# Minibinder design against a Gnk2-homologous domain-containing protein from Linum

The target was a Gnk2-homologous domain-containing protein from Linum.

Target sequence: MFAAGLSLCGRGVPQNPKTYFASVEKVLGELVHSTPGKDTFIDKAKSGKVSGAAACYTEKPATCKSCLQHTKARLERCKGSTSGGNFNEVCNMEFWRTGDN

Starting binder sequence: EEDFSDSYSDAKYRKKKRKYFKALKNTLKALEKSPKHSKRKEKDEEFLRESIKRVEKMIKEDES

Predicted complex (target, then binder):
């Protein structure tokens, strides 16, 4: 089990929270699968109005994937927010509304 | 359990943002001190700088 790390949810409210968070789930889910396969262990993704990014600080793909799965689960508490992030010593994962960056 | 709730107070939320921001900056500083220079290190630094910018924007929005 990974250390919880630090989390932050933005206070922006999307126009259609259900549709918006479905896009968040899609973006973060894509990052869980794609990021461990990157040479840099960094990836970005978009779906609908949502952008996201992930990074791992380990050279072990399985550890990266496991950390990102835990981090994605923690970000579910940011449902209803346009942005959120979770950061620990193994990985970082963030989402935001495209254009707010 | 971690404190993810923003319902407690604005002061607690501001403290959480500053802590998160500081942790990102400390991580970048530690990476910059690493004796190894590589393309991966440079990408990690770039990622952290982008994350820092996003959190800075959140902090400024709250203070406006």
């Amino acid at each position: 089990m990974f250390a919880a790390g630090l989390s932050l949810c933005g206070r922006g409210v999307p126009q259609n929270p259900k549709t918006y968070f479905a896009s968040v789930e899609k973006v973060l889910g894509e990052l869980v699968h794609s990021t461990p396969g990157k040479d840099t262990f960094i990836d970005k993704a978009k779906s609908g109005k949502v952008s996201g990014a992930a990074a791992c600080y380990t050279e072990k793909p399985a550890t990266c994937k496991s950390c990102l799965q835990h981090t994605k689960a923690r970000l579910e508490r940011c449902k209803g927010s346009t942005s959120g992030g979770n950061f620990n010593e193994v990985c970082n994962m963030e989402f935001w509304r495209t254009g707010d960056n | 359990e971690e404190d993810f709730s923003d319902s407690y107070s604005d002061a607690k939320y501001r403290k959480k943002k500053r802590k998160y921001f500081k942790a990102l900056k400390n991580t970048l500083k530690a990476l910059e001190k690493s004796p190894k220079h590589s393309k991966r290190k440079e990408k990690d630094e770039e990622f952290l700088r982008e994350s820092i910018k996003r959190v800075e924007k959140m902090i400024k929005e709250d203070e406006s």

Nothing was tested at the bench; all structures and effects on binding are a model's predictions.

Trial 1. Glu50His + Met58Thr impaired predicted binding relative to the starting design. Both positions lay in the binder's second helix, where Glu50 had formed a salt bridge with target Lys44 and Met58 had rested against target Leu8. Histidine lacks the negative charge for that bridge, and threonine is shorter and more polar than methionine, so either could have mattered. The model could not place the variant reliably, and the starting design was kept.

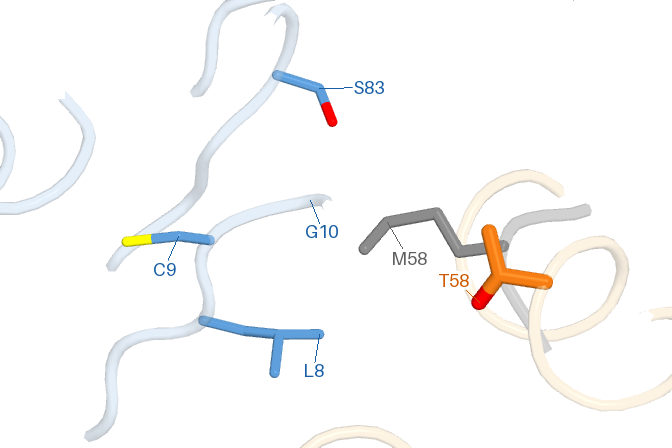
Met58Thr near target Leu8, Cys9, Gly10 and Ser83, with the old side chain in gray, the new one in orange and target residues in blue. The close-ups each come from a single predicted structure, whose polar contacts are dashed; the description keeps to bonds found in a majority of the models.

Trial 2. Arg40Trp + Asp44Gln left the ranking about where it was. In the second helix, binder Arg40 had lain against target Phe41, hydrogen-bonded to the backbone of target Cys56 and Thr58, and formed a salt bridge with target Glu59. Tryptophan gave these up for contact with target Thr40 and Tyr57 and a hydrogen bond to the Thr40 backbone. Binder Gln44 kept the aspartate's contact with target Tyr57, reached target Ile42, and hydrogen-bonded to the backbone of target Thr40 and Cys56. The new interactions may have offset those lost, but neither replacement was adopted.

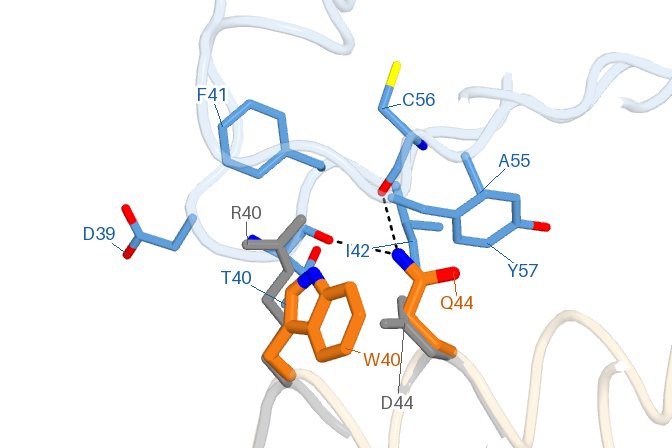
Arg40Trp + Asp44Gln beside target Thr40, Phe41, Ile42, Cys56 and Tyr57.

Trial 3. With Tyr20Arg + Leu48Val, the binder was far less likely to bind, by the model, and had no dependable placement. Tyr20, in its first helix, had covered target Leu6, Ser7, Leu8, Gly85 and Phe87, a largely nonpolar patch of strands. Leu48, in its second helix, had only grazed target Tyr57. Exchanging a broad ring for a flexible, charged chain on that patch was a plausible cause, although the valine's share could not be separated. The pair was dropped.

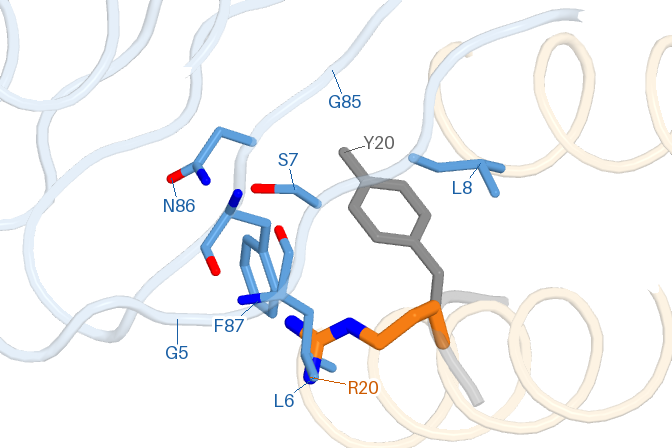
Tyr20Arg, overlaid on the earlier design's pose, with target Leu6, Ser7, Leu8, Gly85 and Phe87.

Trial 4. Phe4Leu made no appreciable difference to predicted binding. Phe4, in the loop at the binder's N-terminus, had leaned on target Arg74 and Arg77, whereas leucine made no lasting contact. An aromatic ring can stack against arginine, but this contact appeared dispensable. The starting design remained the best design so far.

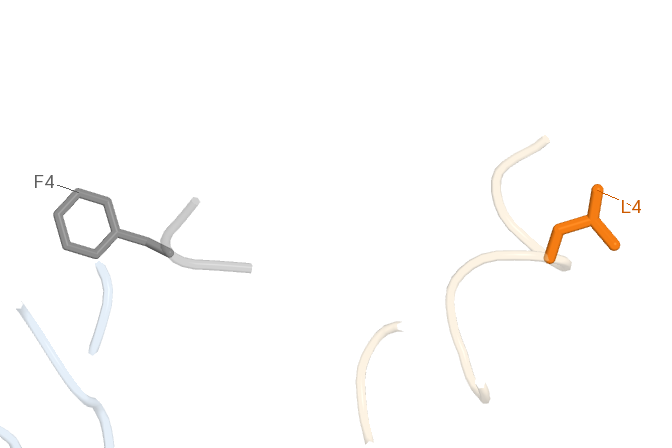
Phe4Leu, with the old binder overlaid on the new pose and no target residue near enough to draw.

Trial 5. Tyr20Met + Arg40Phe ranked far lower and was discarded. Methionine removed binder Tyr20's ring from the patch around target Leu8 and Phe87. Phenylalanine could supply neither binder Arg40's side-chain hydrogen bonds nor its salt bridge with target Glu59. A well-connected residue on each helix had thus changed at once, and with the variant's position on the target uncertain, the loss could not be assigned to either.

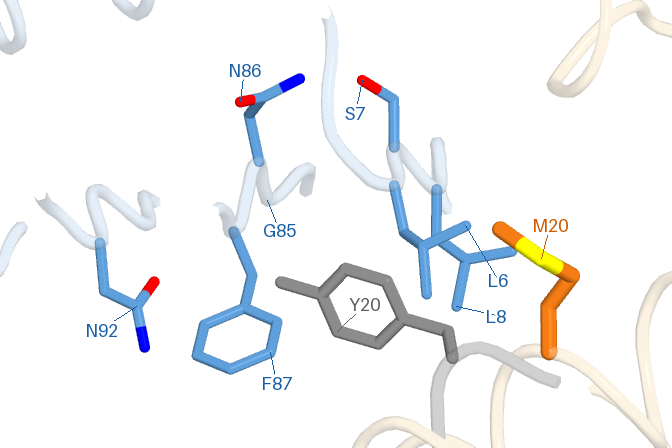
Tyr20Met, overlaid on the earlier design's pose, among target Leu6, Ser7, Leu8, Phe87 and Asn92.

Trial 6. After Glu2Thr + Ser9Gly, the binder was about as likely to bind as before, by the model. Both positions belonged to its N-terminal loop. Position 2 had no persistent target contact with either side chain, and position 9 brushed target Arg11 as either serine or glycine. These side chains seemed to contribute little, and the replacements were not kept.

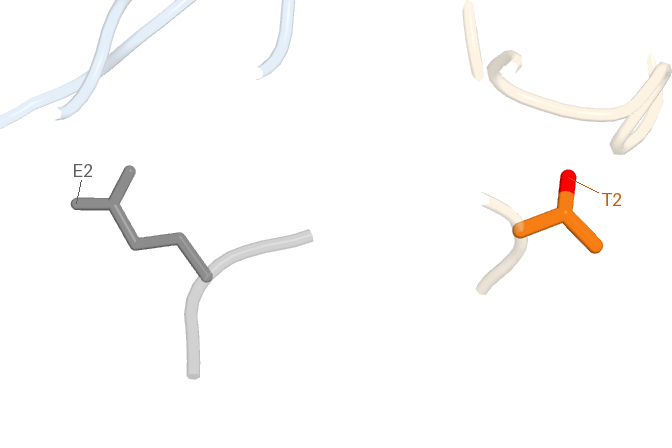
Glu2Thr, with the old binder overlaid on the new pose and no target residue within drawing range.

Trial 7. Lys16Trp + Arg54Ser was predicted to impair binding severely, and the model found no trustworthy arrangement of the complex. Lys16, in the binder's first helix, had only skimmed target Ser7 and Leu8. Arg54, in the second, had formed a salt bridge with target Glu94 while lying against target Trp96 and Asn101. Serine has neither the charge nor the reach for that role, and a bulky tryptophan may also have crowded the edge of the interface. Both were set aside.

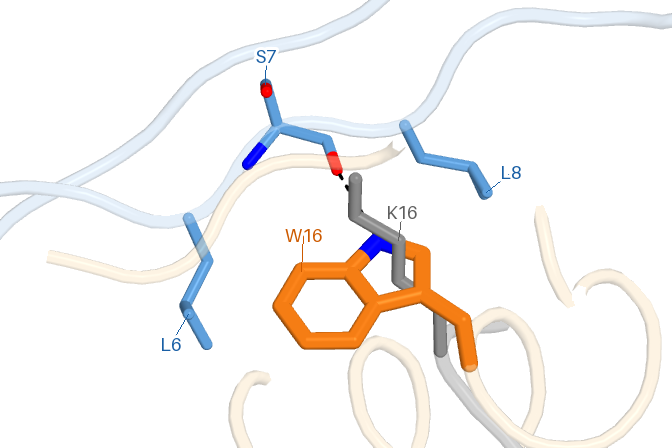
Lys16Trp next to target Leu6, Ser7 and Leu8.

Trial 8. Asp6Pro + Thr27Lys ranked higher and became the best design so far. Thr27, in the binder's first helix, had scarcely reached target Phe87, while the longer lysine lay against both Phe87 and target Tyr57. The hydrocarbon stretch of a lysine suits aromatic neighbours because it can cover them while leaving its charge exposed. Binder Tyr20 also gained contact with target Asn86 and hydrogen bonds to target Asn92 and Glu94. Position 6 had no steady target contact before or after, but proline could have stiffened the binder's loop, so the gain belonged to the pair.

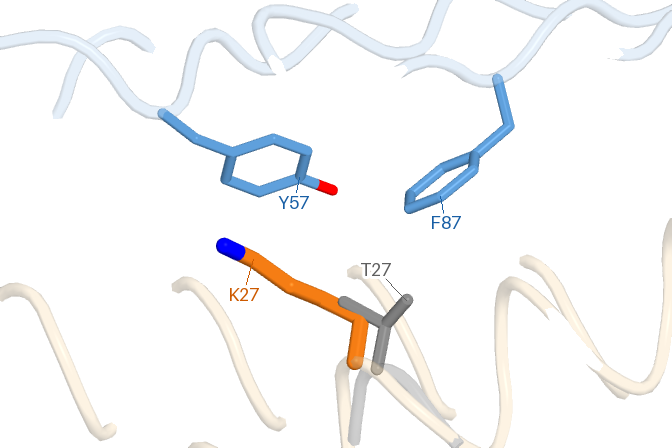
Thr27Lys beside target Tyr57 and Phe87.

Trial 9. Phe4Leu + Tyr20Met made the binder less likely to bind, by the model, than the trial 8 design. Binder Met20 still touched target Leu6, Ser7 and Phe87, but lost the tyrosine's contacts with target Leu8, Gly85 and Asn86 and its hydrogen bonds to Asn92, Glu94 and the Asn86 backbone. Binder Leu4 settled against target Ser7 and Cys9, where Phe4 by now had no stable contact, and binder Ser51 gained a hydrogen bond to target Asn92. Since Phe4Leu alone had been neutral in the starting design, losing the tyrosine's ring and hydroxyl was the likelier explanation. The pair was not retained.

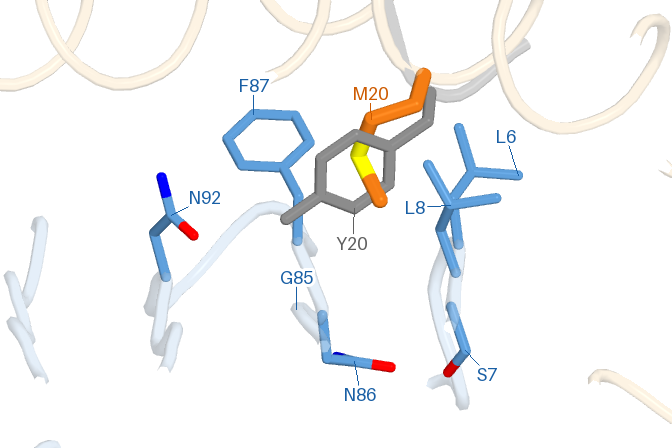
Tyr20Met with target Leu6, Ser7, Leu8, Gly85, Asn86, Phe87 and Asn92.

Trial 10. Arg54Lys + Val55Thr, both in the second helix, ranked lower. Binder Lys54 preserved the salt bridge with target Glu94 and the contacts with target Trp96 and Asn101, and binder Thr55 grazed target Leu8 as valine had. The differences lay elsewhere. Binder Tyr20 lost its hydrogen bonds to target Asn92 and Glu94, while binder Ser51 gained one to Asn92 and the backbone of binder Tyr8 gained one to target Arg11. Either replacement might have disturbed the polar network around target Glu94, so the trial 8 design stayed in place.

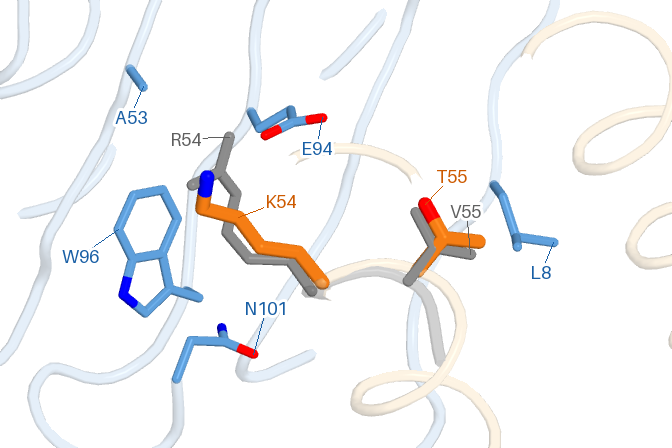
Arg54Lys + Val55Thr near target Leu8, Glu94, Trp96 and Asn101.

Trial 11. Lys43Asp left predicted binding essentially unchanged. Lys43, in the binder's second helix, had rested on target Thr40, and the shorter aspartate made only glancing contact with Thr40 and target Ile42. The backbone of binder Tyr8 picked up a hydrogen bond to target Arg11. Tolerance of a charge reversal suggested that position 43 was peripheral, and the lysine was kept.

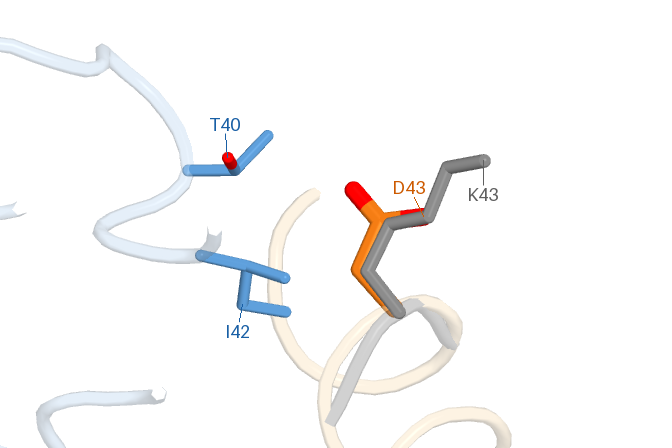
Lys43Asp beside target Thr40 and Ile42.

Trial 12. Met58Ile + Glu61Arg, near the end of the second helix, was predicted to improve binding. Binder Ile58 lay against target Ser83, Trp96 and Asp100, where methionine had touched target Leu8. Binder Glu61 had made no regular contact, but arginine reached target Asp100 and formed a salt bridge with it. Binder Lys57 gained a hydrogen bond to the backbone of target Asn101 and binder Phe4 returned to target Arg77, although binder Tyr20 lost its bond to the backbone of target Asn86. Compact hydrophobic contact and a complementary charge could both have helped, and the pair was carried forward together.

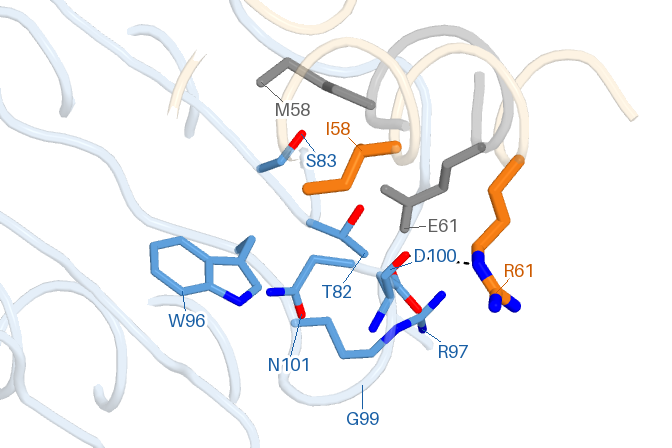
Met58Ile + Glu61Arg with target Ser83, Trp96, Asp100 and Asn101.

Trial 13. Phe4Leu, now made on the trial 12 design, ranked higher and was adopted. In the binder's loop, the phenylalanine's contact with target Arg77 gave way to a light touch of leucine on target Lys79. Binder Tyr20 recovered its hydrogen bond to the backbone of target Asn86. The contacts at position 4 did not explain the gain. The same replacement had been neutral in trial 4, so its value apparently depended on the rest of the binder.

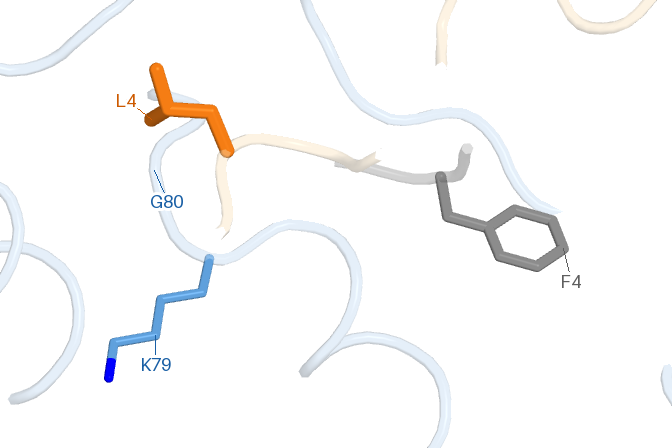
Phe4Leu near target Lys79 and Gly80, with the old binder overlaid on the new pose.

Trial 14. Ile58Phe left the binder much less likely to bind, by the model, than the trial 13 design. Isoleucine had fitted against target Trp96 and Asp100, whereas phenylalanine touched only target Ser83. Hydrogen bonds from binder Ser9 and Asp62 to target Arg11 also disappeared, as did binder Arg40's contact with target Thr40. This single replacement suggested that the ring was too large or the wrong shape for the site, with effects that spread across the interface. Isoleucine stayed.

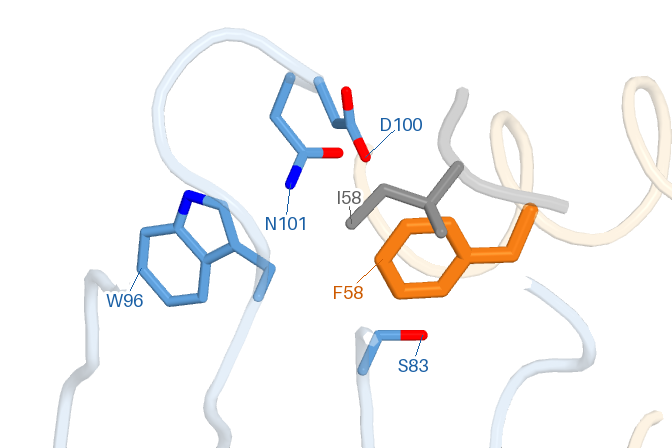
Ile58Phe among target Ser83, Trp96, Asp100 and Asn101.

Trial 15. Tyr13Asp + Arg40Leu ranked far below the best design so far, and its placement was unreliable. Tyr13, in the binder's first helix, had lain against target Leu8 and Arg11, a surface that a short, charged aspartate would cover poorly. Leucine could not reproduce binder Arg40's hydrogen bonds to the backbone of target Thr40, Cys56 and Thr58, or its salt bridge with target Glu59. Either loss might have been decisive, and neither replacement was kept.

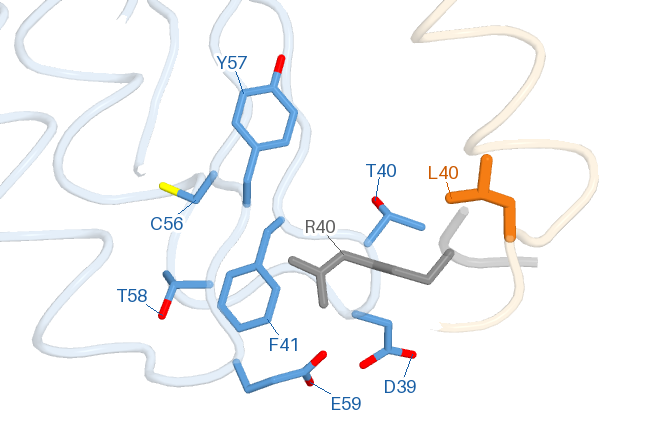
Arg40Leu, overlaid on the earlier design's pose, with target Thr40, Phe41, Cys56, Thr58 and Glu59.

Trial 16. Arg40Glu + Phe47Met greatly impaired predicted binding, and the binder took a different pose. Binder Glu40 formed a salt bridge with target Lys38 in place of the arginine's network around target Glu59, which would be expected to repel a glutamate. Phe47, in the binder's second helix, had covered target Ile42, Ala53, Ala54, Ala55 and Asn92. Methionine kept Ile42 and Ala53 and touched target Lys44, but left the others. Both the reversed charge and the loss of a flat ring over small residues could have contributed, and the pair was rejected.

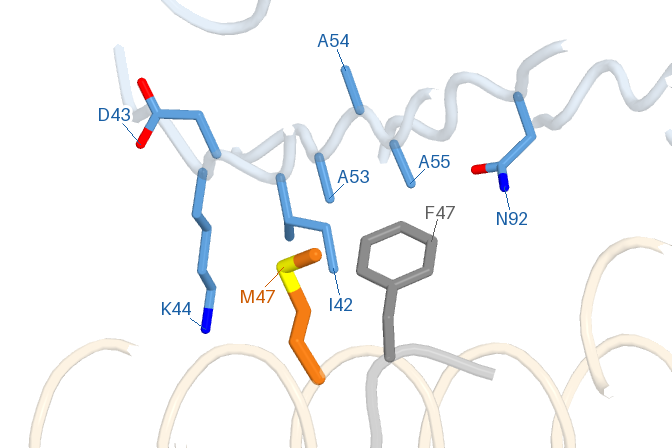
Phe47Met with target Ile42, Lys44, Ala53, Ala54, Ala55 and Asn92.

The best design overall came from trial 13 and carried Phe4Leu + Asp6Pro + Thr27Lys + Met58Ile + Glu61Arg. It ranked far higher than the starting design, and the model was confident in its interface.

Final binder sequence: EEDLSPSYSDAKYRKKKRKYFKALKNKLKALEKSPKHSKRKEKDEEFLRESIKRVEKIIKRDES

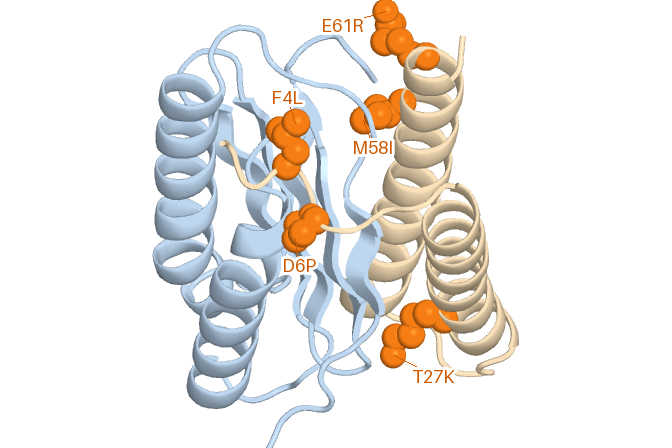
The whole final complex, with the target in pale blue, the binder in pale orange and the side chains that differ from the start as orange spheres.

The predictions favored a binder that laid aromatic rings on the target's strands and surrounded them with matching charges. Binder Tyr20 covered the patch from target Leu6 and Leu8 to Phe87 and hydrogen-bonded to target Asn92 and Glu94. Binder Phe47 covered target Ile42 and Ala53 to Ala55, and binder Tyr13 lay on target Leu8 and Arg11. Every variant that replaced one of these rings ranked lower, though always alongside a second replacement.

Around the rings, the favored design paired binder Arg54 with target Glu94, Arg61 with target Asp100, Glu50 with target Lys44, and Asp10 with target Arg11. Binder Lys27 spanned target Tyr57 and Phe87 and formed a salt bridge with target Glu89. Position 40 appeared to suit a hydrogen-bond donor for the target's backbone, either arginine, which also paired with target Glu59, or tryptophan accompanied by Gln44. Position 58 suited a compact hydrophobic side chain such as isoleucine against target Trp96.

The clearest thing to avoid, by the model, was phenylalanine at binder position 58. Pairs that put phenylalanine, leucine or glutamate at position 40, or serine or even lysine at position 54, were also disfavored. Binder positions 2, 9 and 43 tolerated the replacements tried, and leucine at position 4 was favored only after other parts of the binder had changed.